# Design review: a minibinder for a nuclear transport factor 2 family protein

The target is a nuclear transport factor 2 family protein from Betaproteobacteria.

Target sequence: MTLHVIGRAAAIVFLTAAVTHCSRSDPERELRSAIAAMARAIEQREPTVFLDSVADDFSKESGTFGKHEVRRLLNGVHLRNEKISINAVVSEVRIEGERAHAKVRVVARGSSGLLPERGQSWNFDSVWRRESGGWKIFNADWE

Starting binder sequence: PPLNFANLSDDERKFAEFILQIARFLFGDLEEDEREEQLEELRRERRRRGDGDEQLNDLIEILEIAIEIRRAMRQ

Every structure and every effect on binding described here is a computed estimate, and none has been measured.

## I19M

In silico, the I19M variant's affinity improves over the starting design. I19, on the binder's first helix, only grazes L73 on the target's helix, whereas methionine packs against it. The longer, unbranched side chain presumably reaches a hydrophobic surface that isoleucine falls short of. Binder F25 loses its contact with target N81, but the change is carried forward and this variant becomes the incumbent.

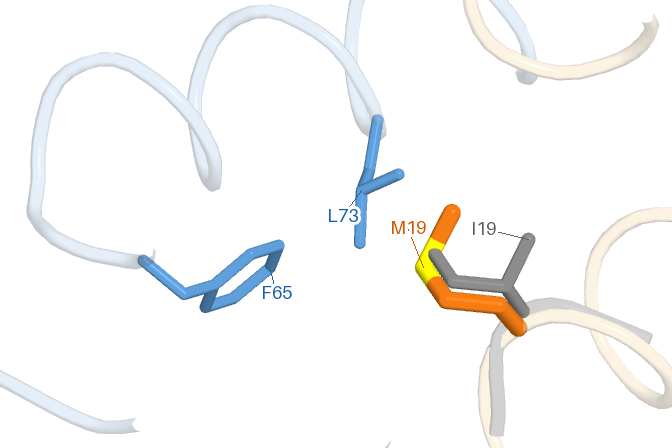
I19M beside target F65 and L73, with the old side chain in gray, the new one in orange and target residues in blue. The close-ups each come from a single predicted structure, whose polar contacts are dashed; a bond that most other predictions lack is treated as absent in the text.

## E12F + F25M

The way I read the prediction, E12F + F25M is a large loss for binding. The variant has no reliable docked position, so only the old contacts can be examined. Binder E12 merely sits near the like-charged target E61. Binder F25, further along the first helix, lies against target V77 and the strand segments A108 to G110 and R118 to Q120, with a backbone hydrogen bond to R118. Glycine-containing strands offer a flat bed for an aromatic ring, which makes F25M the likelier cause, though the pair does not isolate it.

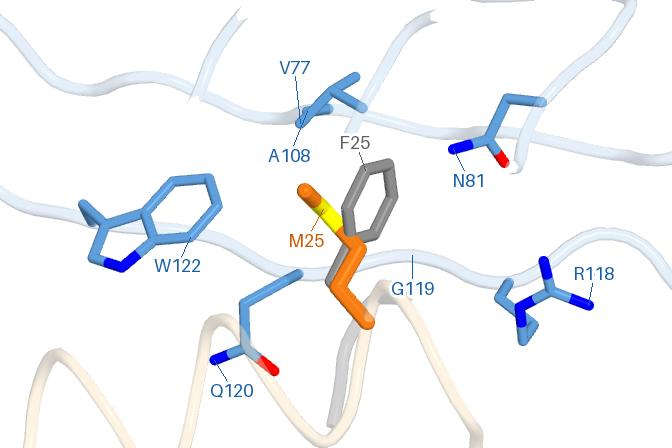
F25M among target V77, A108, R118, G119, Q120 and W122.

## Q55K

According to the prediction, the Q55K variant binds the target about as well as the incumbent. On the binder's third helix, glutamine and lysine both rest against target N75 and L79, and elsewhere binder I22 picks up target L73. The contact probably uses the aliphatic stem that both side chains share, leaving the new charge little to do. The incumbent keeps Q55.

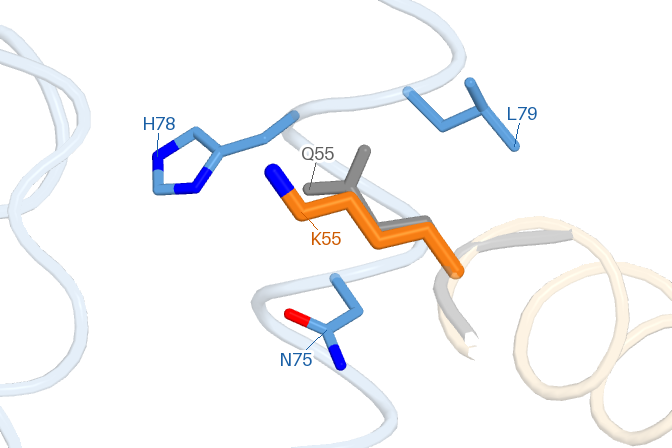
Q55K next to target N75, H78 and L79.

## F15E + R24E

The F15E + R24E variant's predicted affinity sinks below the incumbent's. Binder F15 packs against target E61, F65 and W142, and glutamate retains only F65. Binder R24 hydrogen-bonds to target Q120, while E24 hardly reaches Q120 or R118. Salt bridges appear from binder D11 and K14 to target K60 and D141, respectively, and binder F18 gains target F65, without making up the difference. Placing an acid beside aromatic rings and losing the hydrogen bond could both be costly. Neither change is kept.

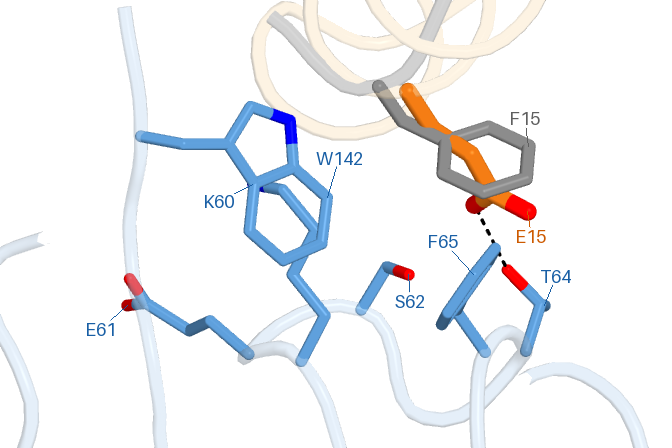
F15E facing the target's K60 to F65 loop and W142.

## F27S

With F27S introduced, the binder's computed affinity for the target falls sharply. F27, on the first helix, packs against target R80, which serine scarcely touches. An aromatic face suits arginine's long stem and flat, charged tip, and a small hydroxyl side chain offers no comparable surface. Nearby contacts go too: binder F25 leaves target G110, and binder L26 and L59 leave target G76. The ring may therefore help seat this whole region, and gains at target L73 and R72 do not compensate. F27 stays.

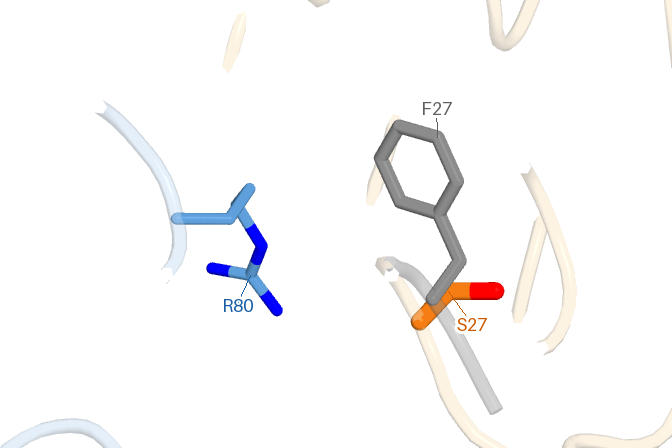
F27S beside target R80.

## L26I + L59F

In silico, the L26I + L59F variant's affinity drops far below the incumbent's, and no dependable complex emerges. The two leucines come from the binder's first and third helices and meet over target G76 and R80. L26 also covers target V77 and hydrogen-bonds to R80 through its backbone, while L59 covers target L79. Glycine lets side chains approach the target helix closely, so either earlier branching or a bulkier ring could spoil a snug fit. Both leucines are retained.

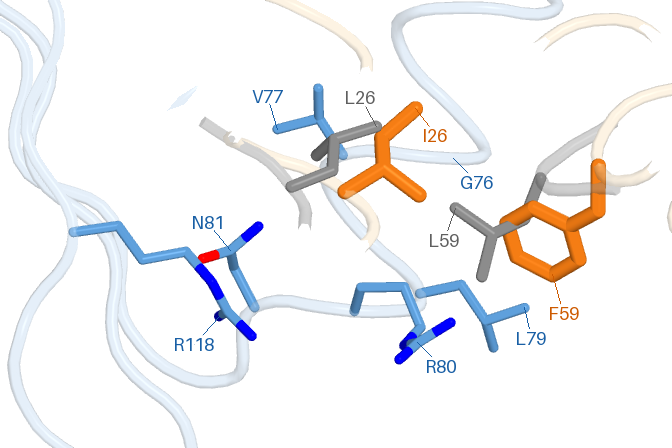
L26I + L59F around target G76, V77, L79 and R80.

## E12A + F15W

As I read the model, E12A + F15W is a non-event for binding. Alanine removes the acid near target E61 and makes no lasting contact of its own. Tryptophan keeps target F65 but gives up the contacts that F15 makes with target E61 and W142. Meanwhile binder K14 forms a salt bridge with target D141, and binder I22 meets target L73. Gains and losses may cancel, and the larger ring shows no evident advantage. The incumbent is unchanged.

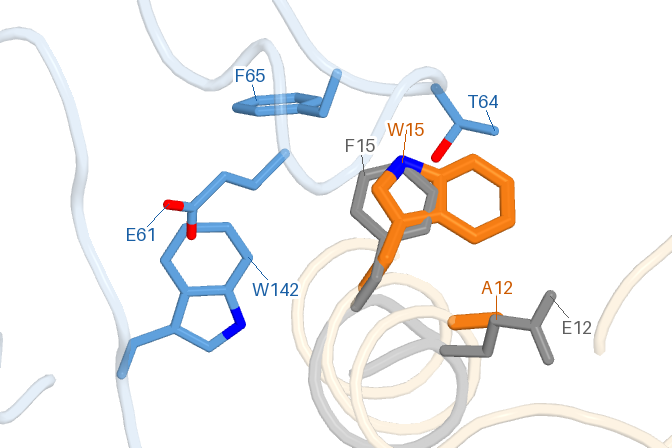
E12A + F15W near target E61, T64, F65 and W142.

## L3F + L59N

According to the prediction, the L3F + L59N variant binds the target far worse than the incumbent, with no trustworthy placement. L3, in the binder's N-terminal loop, has no persistent target contact to lose. L59 packs against target G76, L79 and R80, and asparagine would put a polar amide on that largely nonpolar surface. Position 59 is the natural suspect, although both of its replacements come with a second change. The pair is dropped.

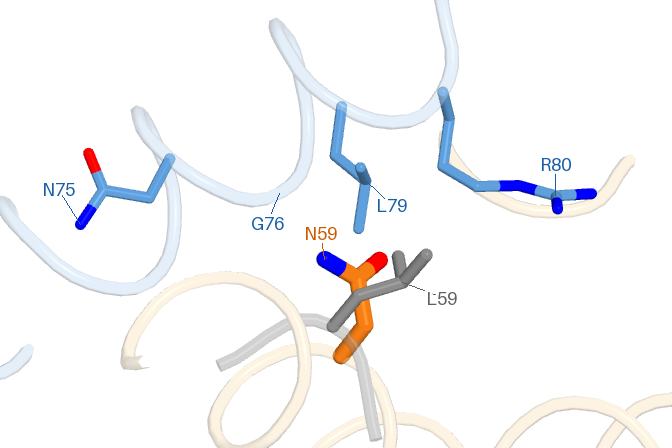
L59N opposite target N75, G76, L79 and R80.

## E54Q + D58E

The E54Q + D58E variant's modelled affinity sinks well below the incumbent's, and its docking is uncertain. Both positions lie on the binder's third helix. E54 has no regular partner on the target, but D58 packs against target R72 and N75 and hydrogen-bonds to N75. Glutamate preserves the charge while moving it outward by one carbon, which may be enough to break that geometry. A contribution from neutralizing E54 cannot be excluded, and neither change is kept.

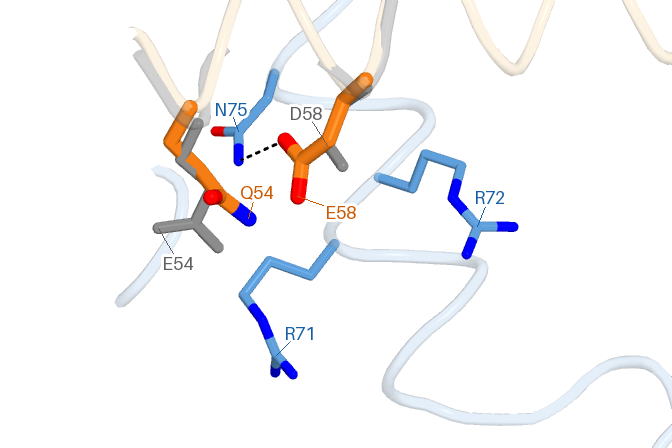
E54Q + D58E near target R71, R72 and N75.

## K14Y

With K14Y introduced, the computed affinity falls. K14, on the binder's first helix, takes part in a backbone hydrogen bond with target W142, a strand residue that tyrosine only brushes. Tyrosine also cannot form the salt bridge to target D141 that lysine makes in several other designs, so a flexible cation seems the better match for this acidic edge. Binder E61 gains a salt bridge to target R72, but the incumbent keeps K14.

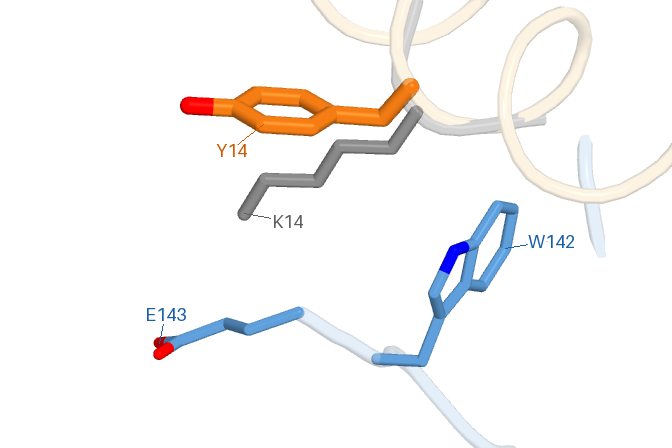
K14Y beside target W142 and E143.

## M19F + F25M

In silico, the M19F + F25M variant's affinity declines steeply relative to the incumbent, and the binder shifts on the target. F19 reaches target F65 and E69 as well as L73, but M25 abandons most of the strand surface under F25, touching just target L115 and Q120. New contacts form near the binder's N-terminus, while binder K14, Q21 and F27 lose target W142, Q120 and R80, respectively. Both variants containing F25M fare badly, which suggests that the ring anchors the binder, though M19F may add to the displacement. The pair is discarded.

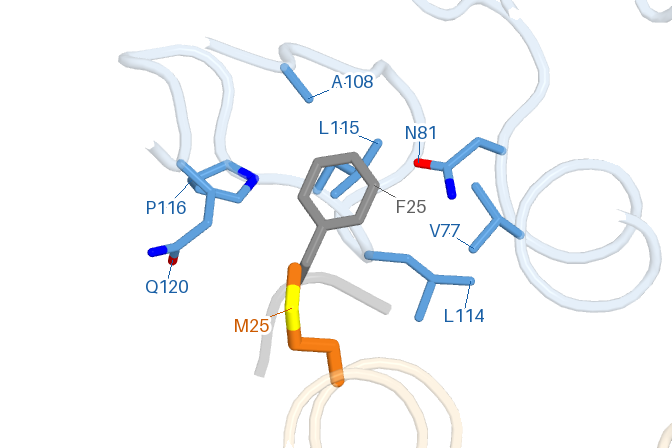
F25M with target V77, A108, L115 and Q120.

## F18H

The way I read the prediction, F18H is a loss for binding. F18, midway along the binder's first helix, nestles among target L73, W122, F124 and W142. With histidine the binder docks differently, and H18 lies against target T64, F65 and E69, hydrogen-bonding to T64 and the loop backbone. The polar ring is presumably a poor occupant of the hydrophobic pocket, and its new hydrogen bonds do not repay leaving it. F18 stays.

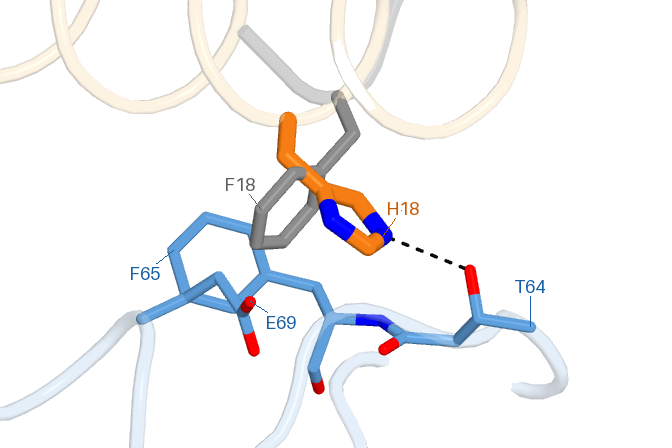
F18H near target T64, F65 and E69, with the old binder laid onto the new pose.

## F18M + M19L

According to the prediction, the F18M + M19L variant binds the target much worse than the incumbent. M18 still meets target W122, F124 and W142 but misses L73, and L19 has no stable target contact. Both positions thus let go of L73, a plausible reason why two mild hydrophobic swaps cost so much together. Binder K14 also trades its hydrogen bond with target W142 for a salt bridge to D141, and new contacts with target S62 and T64 bring no rescue. Neither change is kept.

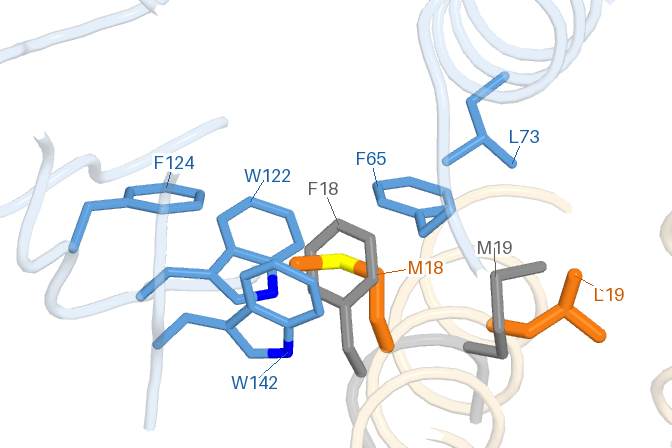
F18M + M19L against target F65, L73, W122, F124 and W142.

## F15I

The F15I variant's predicted affinity rises above the incumbent's. Isoleucine keeps the packing against target F65 and W142 and touches target K60 in place of E61. Binder D11 and K14 form salt bridges with target K60 and D141, respectively. Those bridges also appear in the variant containing F15E, so they are unlikely to be the whole explanation. More probably, a compact hydrophobic side chain lets the helix settle against the target loop while still covering W142, which neither glutamate nor tryptophan does. F15I joins I19M in the incumbent.

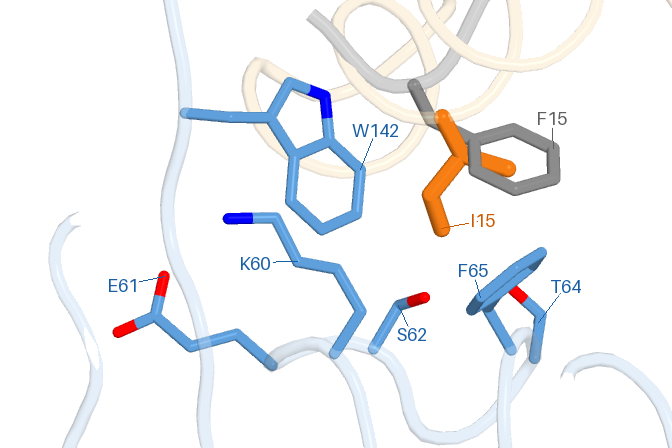
F15I between the target's K60 to F65 loop and W142.

## R70M

With R70M introduced, the computed affinity holds steady. Position 70 lies late in the binder's third helix, where neither arginine nor methionine makes sustained contact with the target. That distance from the interface fits the lack of effect, and R70 remains.

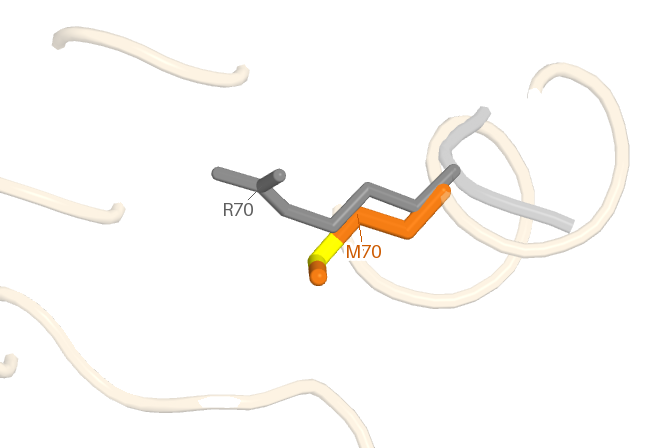
R70M, with no target residue close enough to be drawn.

## K14L + F18A

In silico, the K14L + F18A variant's affinity falls far short of the incumbent's, with no credible binding position. Leucine cannot reproduce the salt bridge from binder K14 to target D141. Alanine would largely empty the pocket that binder F18 fills among target F65, L73, W122, F124 and W142. Each position has already proved sensitive to a single change in the predictions, so both may contribute. The pair is dropped.

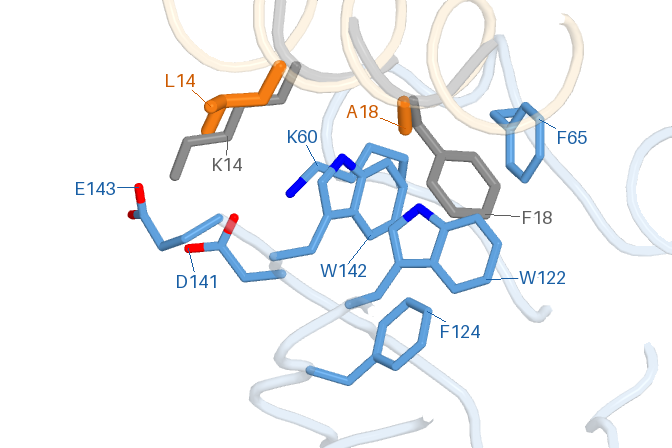
K14L + F18A near target F65, W122, F124, D141 and W142, with the variant laid onto the earlier design's pose.

## D11G + E61V

As I read the model, D11G + E61V is a gain for binding. Binder D11 forms a salt bridge with target K60 and hydrogen-bonds to the backbone of target E61 and S62, but also sits close to the negative charge of target E61. Glycine gives all this up and barely meets the loop. On the binder's third helix, V61 keeps the packing against target R72 without the former salt bridge, and binder D58 now pairs with that arginine. Binder P1 gains target G63, while binder L59 loses target R80.

Relieved repulsion or a lower cost of burying charges might explain the gain, but the contacts do not settle it or divide the credit. Both changes enter the incumbent.

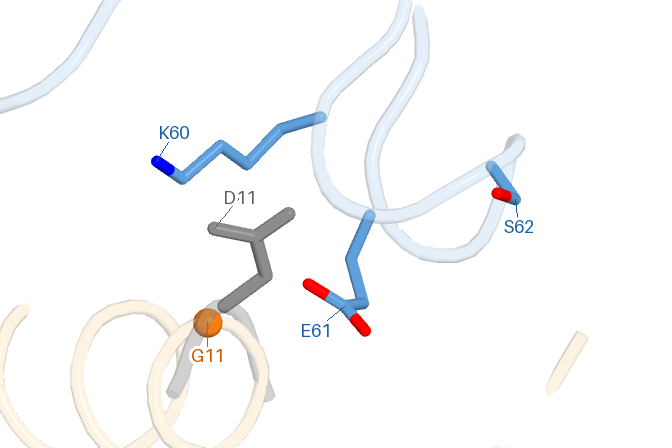
D11G beside target K60, E61 and S62.

## I22F + E68R

According to the prediction, the I22F + E68R variant binds the target better than the incumbent. I22, on the binder's first helix, packs against target L73 and W122, and phenylalanine extends the contact to V77. The ring plausibly fills more of the hydrophobic space between the target's helix and sheet. Elsewhere binder P1 gains a backbone hydrogen bond with target T64, and binder Q21 loses its packing on target Q120. Position 68, on the third helix, has no consistent target contact before or after, so I22F is the likelier contributor, though it is not tested alone. Both changes are kept.

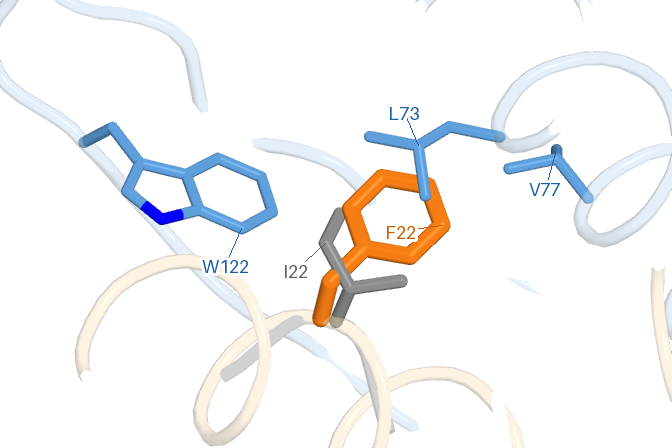
I22F among target L73, V77 and W122.

## The best design

The overall best design carries D11G + F15I + I19M + I22F + E61V + E68R. It is predicted to bind far better than the starting design, and its interface is modelled with confidence.

Final binder sequence: PPLNFANLSDGERKIAEFMLQFARFLFGDLEEDEREEQLEELRRERRRRGDGDEQLNDLIVILEIAIRIRRAMRQ

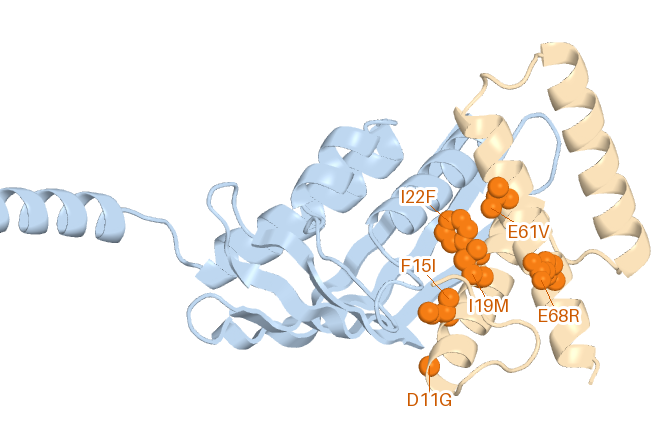
The whole final complex, with the target in pale blue, the binder in pale orange and side chains that differ from the start as orange spheres.

## What this target wants

The predictions favor a hydrophobic stripe along the binder's first helix. Phenylalanine suits position 18 in the pocket of target L73, W122, F124 and W142, position 25 on the strands around target G110 and G119, and position 27 against target R80. It also appears to suit position 22, where it reaches target V77. Beside these rings, the favored choices are a compact isoleucine at 15, against target F65 and W142, and a methionine at 19, long enough to reach target L73.

Along the target's helix, the predictions support keeping binder L26 and L59 near target G76 to R80, although the evidence comes from paired changes. Binder I62 packs on target R72 and L73 but is untested. The polar contacts worth preserving are binder K14 with target D141 and W142, and probably binder D58 with target R72 and N75. Binder Q21 hydrogen-bonds to target W122 in both the starting and final designs.

The predictions disfavor small or polar replacements for the aromatic anchors, loss of the lysine at 14, and variants that uncover target L73 or reshape the leucine pair. The acids at binder positions 11 and 61 appear dispensable when removed together, and positions 55 and 70 tolerate the changes tried. Overall, the computed results favor well-fitted nonpolar packing over simply adding salt bridges.